Q: What surface of the target does this binder cover? The target is a mycothiol-dependent maleylpyruvate isomerase metal-binding domain-containing protein from Actinomycetes, and its partner is a 63-residue minibinder.

Target sequence: MSTPPVLLRTAVDAAVAAERHRVADLVADLTDEQWTTPSLCAAWTVRDVVAHLTVTTRLTVPRLLWAAVRARGSFDRMEVDLAAQRATAYSPAALVAQLRGSAASTRRFPGSTPMDPLMDLVVHGQDIARPLGRRHVSPPDVVAACLAYVATNRFMGGPRRLAGVQLVSTDTGWTHGDGAELRGPDIDLLLVAAGRRAGLDALEGPGAEVLAARLG

Starting binder: SAEETMKIAQKIMREFLKRARRTGFFENFFKGDAALSEEDISNLRMWKILTTIYIQLKKEIEQ

Predicted complex (target, then binder):
Amino acid sequence: MSTPPVLLRTAVDAAVAAERHRVADLVADLTDEQWTTPSLCAAWTVRDVVAHLTVTTRLTVPRLLWAAVRARGSFDRMEVDLAAQRATAYSPAALVAQLRGSAASTRRFPGSTPMDPLMDLVVHGQDIARPLGRRHVSPPDVVAACLAYVATNRFMGGPRRLAGVQLVSTDTGWTHGDGAELRGPDIDLLLVAAGRRAGLDALEGPGAEVLAARLG
Amino acid sequence: SAEETMKIAQKIMREFLKRARRTGFFENFFKGDAALSEEDISNLRMWKILTTIYIQLKKEIEQ
């Protein structure tokens, strides 16, 4: 039997700050070539991902609305546009300094929860580290909480992506959903729940084929 | 100003609703999560942001 992971609000804010420092450390010594490496996010380089992670701590409502107008109301286009603006405007060193300098910030998109930036940082840390062949480790309780958050939050797409699949955590024993079993470490389950096909490499069970087809 | 910002948010929300009706978003939404596309999820996130902004601005204007 497993209990759903839960973090207190103050633990979430502290984890966000720690994850921002951890991502900054991950990228601080990268070469110019490494900054241009494609991430696990389609069409985004490492630089684009880092630029994206600096957006919400510096975004104002007027700028957000203007970006939404230019993106014709598309959230995905707006995120791409905002990240591209920052990637163009700032050097890698400046982006790293901004990420560190705003590590403790609790600013986030209107309507989001404190788990949104935490999940974003944990997943994007992997989006950066895996293509670079670097090890990046987030605290296990943070990863477990992010997994539960994404798997149950329709705004994150987890329920849609995991339809017909049962998750089984080898880290905690936590199970979620009904259907074809998908078993493995929390971080890999999280990546798949967040739409990253690369997470399947460490996962086993009939659910892996279901998600391989779905994540295409 | 808050009033000008709210009018911009309303305009984007109206455009969202037109797009949602055209694409069958609401029909997919009520069928359940498996029926939603990635674009539908993106639209849900934008709608949540805009409605939060609108509600906050309306409160500011009415005070």
């Amino acid at each position: 039997m497993s209990t759903p992971p839960v973090l207190l609000r103050t633990a979430v804010d502290a984890a966000v700050a720690a994850e921002r420092h951890r991502v900054a450390d991950l990228v601080a010594d990268l070469t110019d070539e490494q900054w241009t490496t494609p991430s696990l996010c389609a069409a985004w380089t490492v630089r684009d991902v880092v630029a994206h992670l600096t957006v919400t701590t510096r975004l104002t409502v007027p700028r957000l609305l203007w970006a939404a107008v230019r993106a014709r109301g598309s959230f995905d286009r707006m995120e791409v546009d905002l990240a591209a603006q920052r990637a163009t405007a700032y050097s890698p060193a400046a982006l790293v300094a901004q990420l560190r300098g705003s590590a403790a910030s609790t600013r986030r998109f209107p309507g989001s929860t404190p788990m949104d930036p935490l999940m974003d940082l944990v997943v994007h840390g992997q989006d950066i580290a895996r293509p670079l062949g670097r090890r990046h480790v987030s605290p296990p309780d943070v990863v477990a909480a992010c997994l539960a958050y994404v798997a149950t939050n329709r705004f994150m797409g987890g329920p849609r992506r995991l339809a017909g699949v049962q998750l089984v955590s080898t880290d905690t024993g936590w199970t979620h959903g009904d259907g074809a079993e998908l078993r493995g470490p929390d971080i890999d389950l999280l990546l798949v729940a967040a739409g990253r096909r690369a997470g399947l490499d460490a996962l086993e069970g009939p659910g892996a084929e279901v998600l391989a087809a779905r994540l295409g | 100003s808050a009033e000008e910002t709210m009018k911009i948010a309303q305009k984007i929300m109206r455009e969202f609703l037109k797009r949602a009706r055209r694409t069958g978003f609401f029909e997919n939404f009520f069928k359940g999560d498996a029926a939603l596309s990635e674009e539908d999820i993106s639209n849900l996130r934008m709608w949540k942001i805009l409605t939060t902004i609108y509600i906050q601005l309306k409160k500011e204007i009415e005070q």

A: It covers a largely hydrophobic patch that includes target L64, L65, V69, F75 and M78, the loop from F109 to G111, and an arginine-rich stretch from R154 to R161. The binder's third helix supplies most of the contacts, helped by the first two helices and the loop before the third. Every structure and binding outcome here comes from computation, and none is measured.

Q: Describe the change in predicted affinity resulting from K11→E.

A: Binder K11, in the first helix, has no consistent contact with the target. Predicted affinity holds steady. The glutamate finds no partner either, which probably explains why reversing the charge matters so little. The starting design remains the current lead.

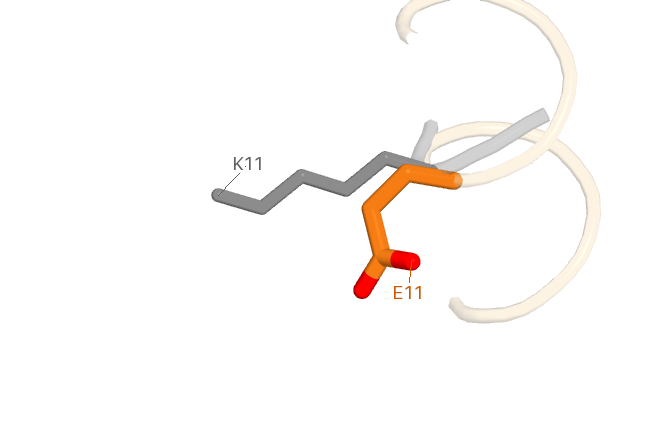
K11→E is shown with the old side chain gray and the new one orange; target residues, blue in close-ups, are too distant to appear here. Dashes in these pictures mark polar contacts in a single prediction; the description keeps to bonds found in a majority of the models.

Q: Is the R45→E variant predicted to bind the target more strongly? Binder R45, in the third helix, rests against target F75 and F155.

A: No, it appears to bind more weakly. Glutamate keeps the contact with F75 but loses F155, and binder K48 loses its hydrogen bond to the backbone of target G111. Arginine's length and positive charge probably suit the two aromatic rings better, and R45 stays.

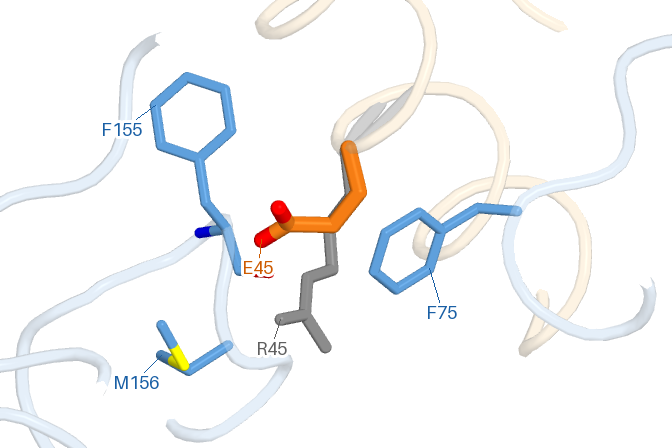
R45→E is shown with target F75, F155 and M156.

Q: If the current lead acquires K48→R, which direction would binding move?

A: Binder K48, in the third helix, has that hydrogen bond to target G111 and lies against G111 and F155. Predicted binding most likely moves upward. Arginine gives up the hydrogen bond but keeps both packing contacts, adds target S112 and forms a salt bridge with target D116. Its longer reach and broad charged tip probably make that pairing possible. This variant becomes the current lead.

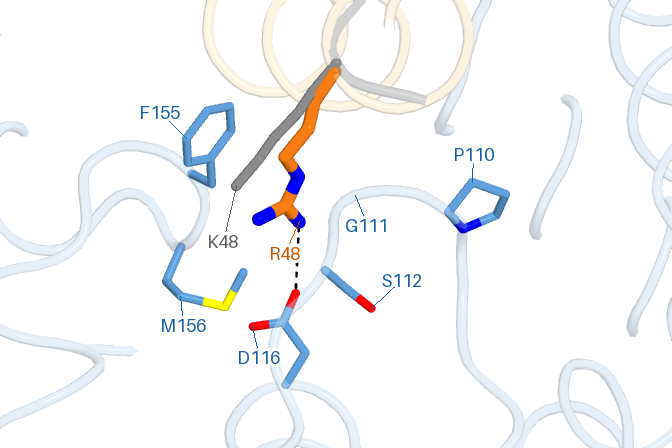
K48→R is shown with target G111, S112, D116 and F155.

Q: What change in predicted affinity results from R48→L, replacing the arginine that meets target G111, S112, D116 and F155?

A: Predicted affinity falls. Leucine still touches G111 and F155, but the S112 contact and the D116 salt bridge disappear. Hydrophobic packing alone seems insufficient here, so R48 is kept.

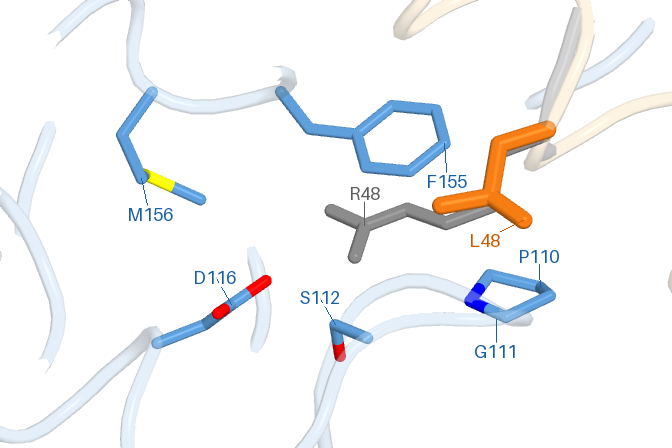
R48→L is shown with target G111, S112, D116 and F155.

Q: Is R48→V/T52→L predicted to bind more strongly? Besides the same arginine, it replaces binder T52, which sits a helical turn away against target P110 and G111.

A: No, it appears to bind far more weakly. The binder cannot be placed on the target with confidence, so there are no new contacts to interpret. Valine cannot form the salt bridge, and leucine might crowd the target loop, but their shares of the loss cannot be separated. Neither is kept.

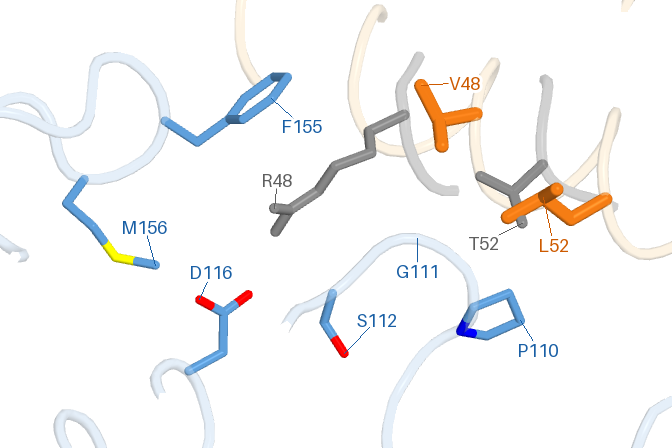
R48→V/T52→L is shown with target P110, G111, D116 and F155.

Q: Supposing the current lead acquires S37→Y, which way would binding move?

A: Binder S37, in the loop before the third helix, only grazes target R160. The predicted direction is downward. Tyrosine makes no lasting contact, so its ring adds bulk without an evident partner, though the contacts do not explain the decline. S37 stays.

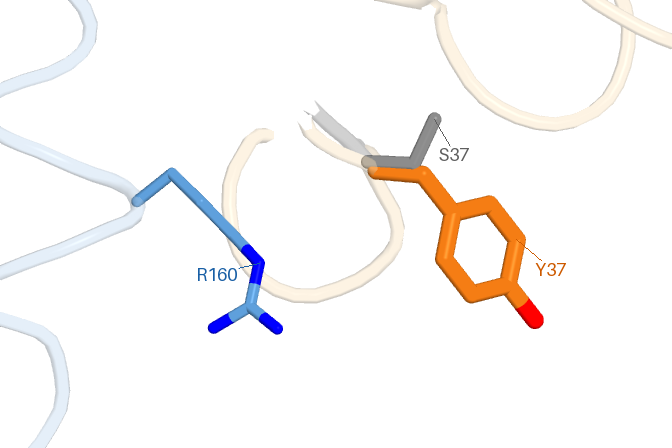
S37→Y is shown beside target R160.

Q: Describe what L36→I does to predicted affinity.

A: Binder L36, in the same loop, hydrogen bonds through its backbone to target R160. Predicted affinity falls. Isoleucine keeps that bond and also packs against R160, while the binder's first helix loses contacts with target A68, G73 and S74. Branching close to the backbone may alter the loop and shift how the binder sits. The current lead is unchanged.

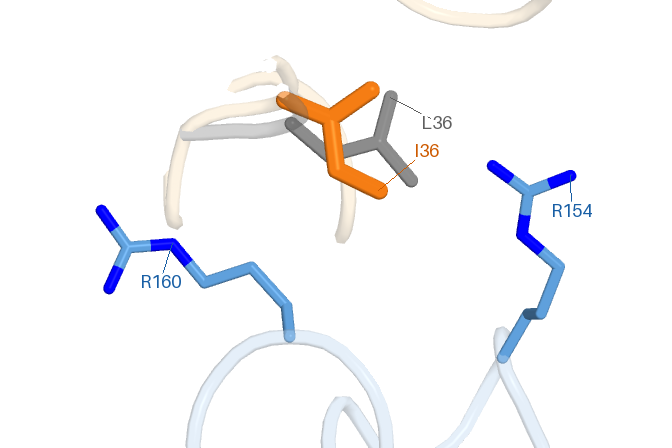
L36→I is shown with target R154 and R160.

Q: Is the S42→D/R48→Y variant predicted to bind more strongly? Binder S42, in the third helix, hydrogen bonds to the backbone and side chain of target D76, while R48 pairs with target D116.

A: No, it appears weaker and is set aside. The new aspartate bonds to the backbone of target F75 and D76 but brings its negative charge close to that of D76. Tyrosine touches target G111 and F155, losing S112 and the salt bridge. Repulsion and the lost pairing could both contribute, even though binder R45 gains a salt bridge with D76.

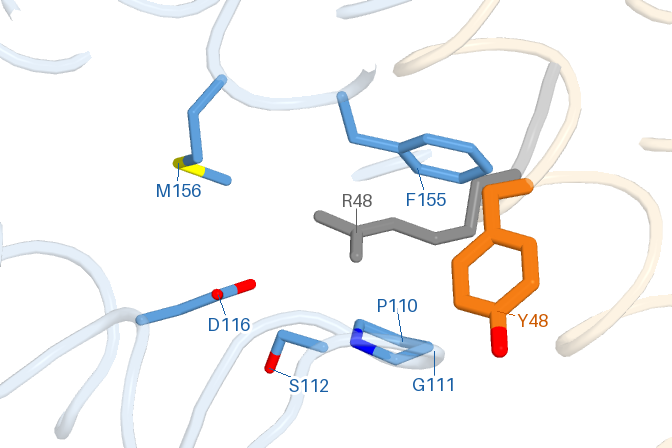
The R48→Y substitution is shown with target G111, S112, D116 and F155.

Q: If I8→V enters the current lead, where would binding go?

A: Binder I8, in the first helix, leans on target L65. Downward is the prediction. Valine, one carbon smaller, only brushes target L65 and V69, suggesting that this position needs enough hydrophobic reach to meet the target helix. I8 is retained.

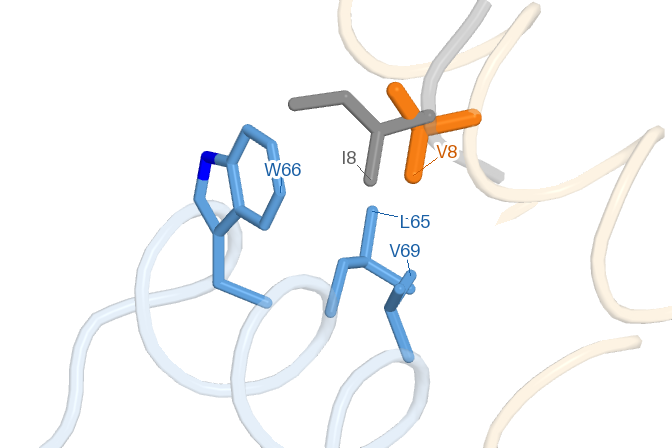
I8→V is shown with target L65, W66 and V69.

Q: How does predicted affinity change with A34→F?

A: Binder A34 is a loop residue in faint contact with target A163. Predicted affinity falls. Phenylalanine merely skims target R160 and A163, and some first-helix contacts are lost. The ring probably finds no pocket to fill, and alanine stays.

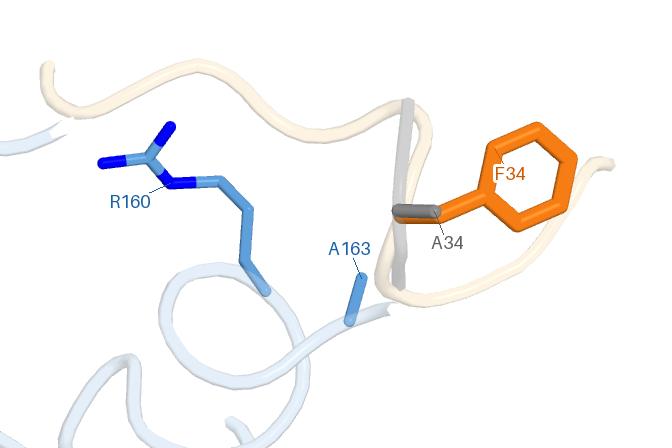
A34→F is shown with target R160 and A163.

Q: Is I49→Y predicted to strengthen binding? Binder I49, in the third helix, nestles among target L64, F75 and F109.

A: No, the variant appears to bind far more weakly. Tyrosine hydrogen bonds to the backbone of target L64 and touches L65, F75, M78, F109 and P110. Despite these contacts, a large ring with a polar tip probably fits this hydrophobic pocket poorly. The current lead keeps I49.

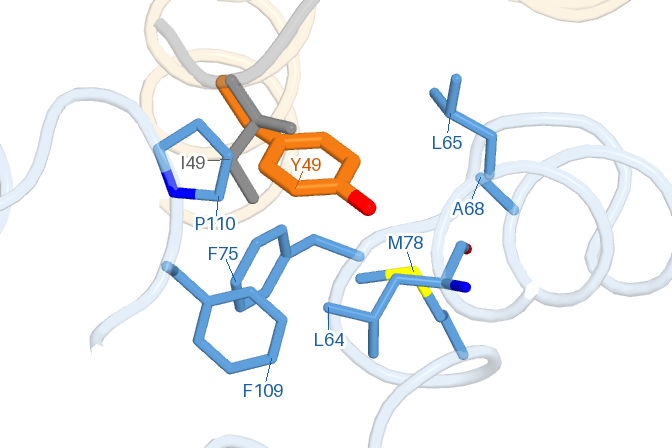
I49→Y is shown among target L64, L65, F75, M78, F109 and P110.

Q: Were the current lead to acquire E15→L, which direction would binding move?

A: Binder E15, in the first helix, has only a glancing contact with target R72. Upward, most likely, according to the prediction. Leucine settles against target V69, plausibly extending the hydrophobic interface where glutamate contributes little. This variant, carrying both R48 and L15, becomes the current lead.

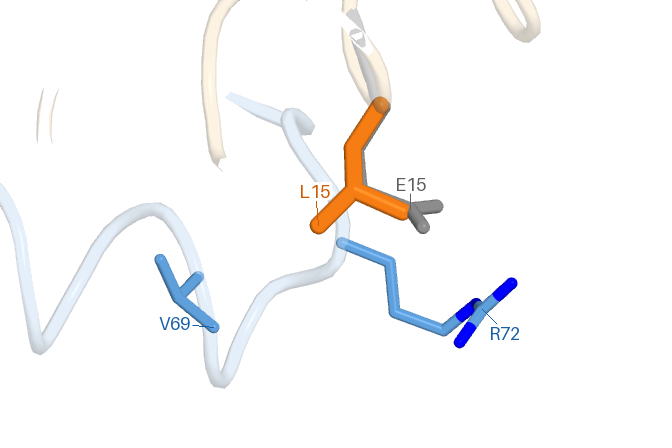
E15→L is shown with target V69 and R72.

Q: Describe the change in predicted affinity resulting from T5→A.

A: Binder T5, early in the first helix, lightly touches target V61, P62 and L65. Predicted affinity falls sharply. Alanine retains only a faint contact with L65, and binder I8 and A9 both lose their packing against that residue. Threonine may help seat this end of the helix despite its modest direct contacts, and it is kept.

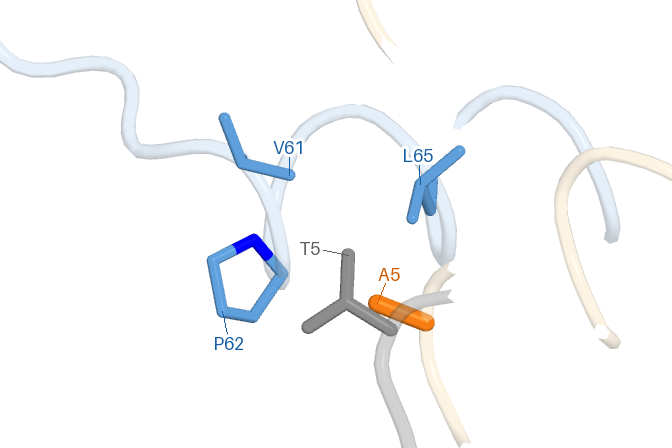
T5→A is shown with target V61, P62 and L65.

Q: Is F16→S/M46→A predicted to bind more strongly? Binder F16, in the first helix, grazes target G73, and M46, in the third, lies against target A68, G73, F75 and M78.

A: No, it appears far weaker and is dropped. Serine still grazes G73, but alanine reaches only F75. Removing methionine probably leaves a gap in the interface, while removing phenylalanine might disturb the binder's own packing. Neither effect is isolated.

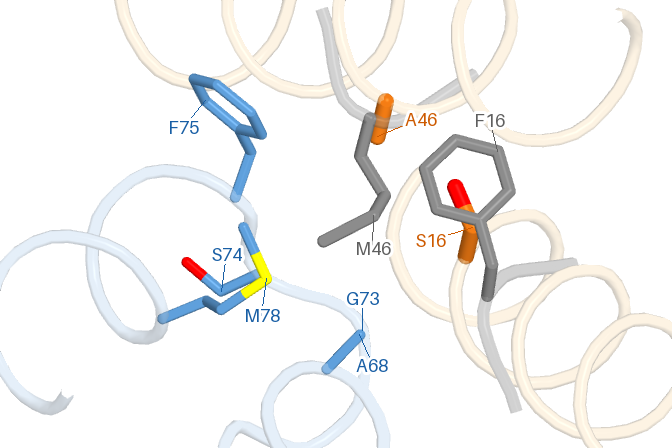
F16→S/M46→A is shown with target A68, G73, F75 and M78.

Q: If the current lead, now carrying L15, acquires I49→Y, which way would binding move?

A: Binder I49 still sits among target L64, F75 and F109. Predicted binding moves steeply downward. This time tyrosine contacts only F75 and F109, and binder S42 loses its hydrogen bond to the backbone of target D76. A large loss in both backgrounds supports the idea that tyrosine is a poor fit, and I49 stays.

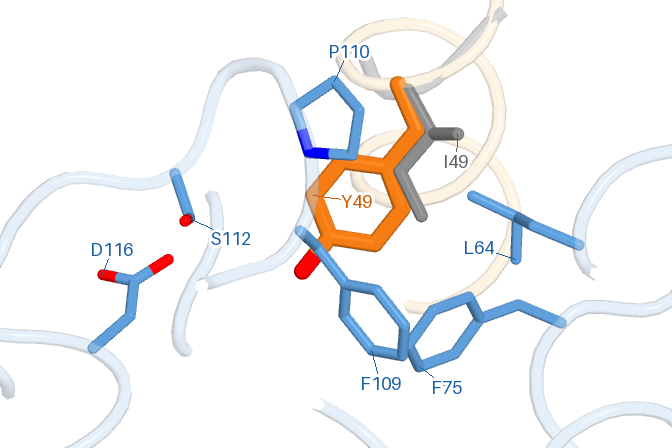
I49→Y is shown with target L64, F75, F109 and P110.

Q: What happens to predicted affinity with L36→H, at the loop position whose backbone bonds to target R160?

A: Predicted affinity holds steady, and the current lead is unchanged. Histidine preserves the bond and adds packing against R160. Isoleucine does both too, yet fares worse, so these contacts do not explain the difference. The loop may prefer side chains that, like leucine and histidine, are unbranched at the first carbon.

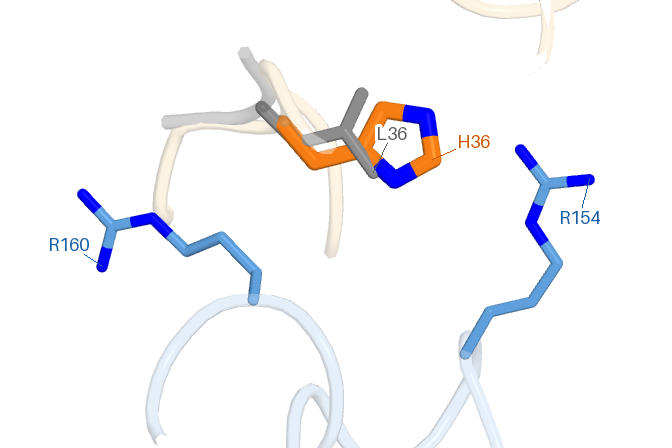
L36→H is shown with target R154 and R160.

Q: Is the E38→Y variant predicted to bind more strongly? Binder E38, at the start of the third helix, forms a salt bridge with target R161.

A: No, it appears to bind much more weakly. Tyrosine lies against target R160 and R161 but offers no opposite charge, and binder I41 shifts from target G157 to F155. Packing probably cannot replace an acidic group beside these arginines, so E38 remains.

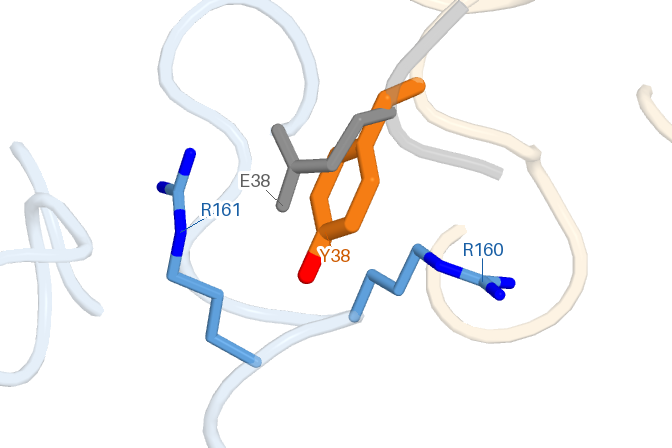
E38→Y is shown with target R160 and R161.

Q: If the current lead acquires I12→A/I49→L, which direction would binding move?

A: Binder I12, in the first helix, rests on target A68 and V69, while I49 meets target L64, F75 and F109. Predicted binding most likely moves upward. Alanine only brushes target L65, A68 and V69. Leucine keeps L64 and F75 and exchanges F109 for target M78 and P110. Leucine may match the pocket better, or alanine may let the helices settle differently, but neither can be credited alone. Both substitutions pass into the current lead.

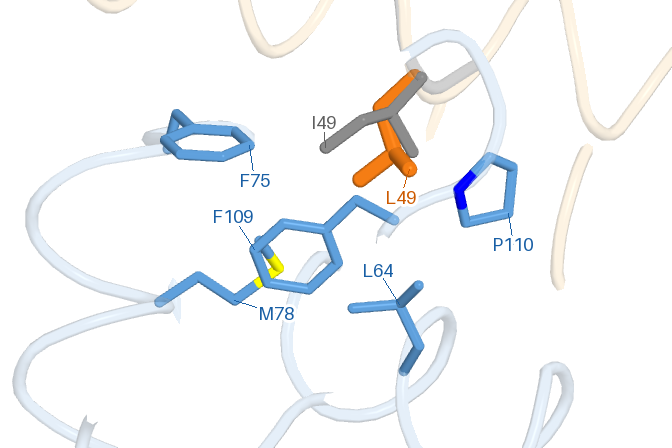
The I49→L substitution is shown with target L64, F75, M78, F109 and P110.

Q: Which design ranks highest overall?

A: The one carrying I12→A/E15→L/K48→R/I49→L. It is predicted to bind far better than the starting design, and its interface is modelled with confidence.

Its sequence is: SAEETMKIAQKAMRLFLKRARRTGFFENFFKGDAALSEEDISNLRMWRLLTTIYIQLKKEIEQ

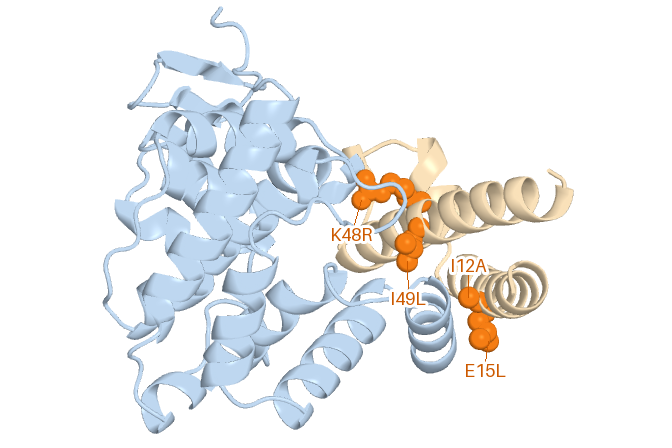
The whole final complex is shown with the target pale blue, the binder pale orange and the side chains that differ from the start as orange spheres.

Q: What does this target want from a binder?

A: The predictions favor a hydrophobic centre on the binder's third helix. M46, L49 and I53 together cover target L64, L65, F75, M78 and P110, with a medium-sized aliphatic side chain preferred to tyrosine at position 49. Around that centre they favor complementary charges: binder R48 pairs with target D116, binder E38 with target R161, and binder R45 lies against target F75 and F155 while pairing with E79 in the best design. Small, neutral binder S42 hydrogen bonds to target D76.

On the first helix, the predictions favor keeping T5 and I8 near target P62 and L65, and placing leucine at position 15 against target V69. They disfavor removing the charges at binder positions 38 and 48, reversing the one at 45, and shrinking F16 and M46 together. In the binder's loop, they argue against isoleucine at 36 and against aromatic rings at 34 or 37, where the target offers little to pack against.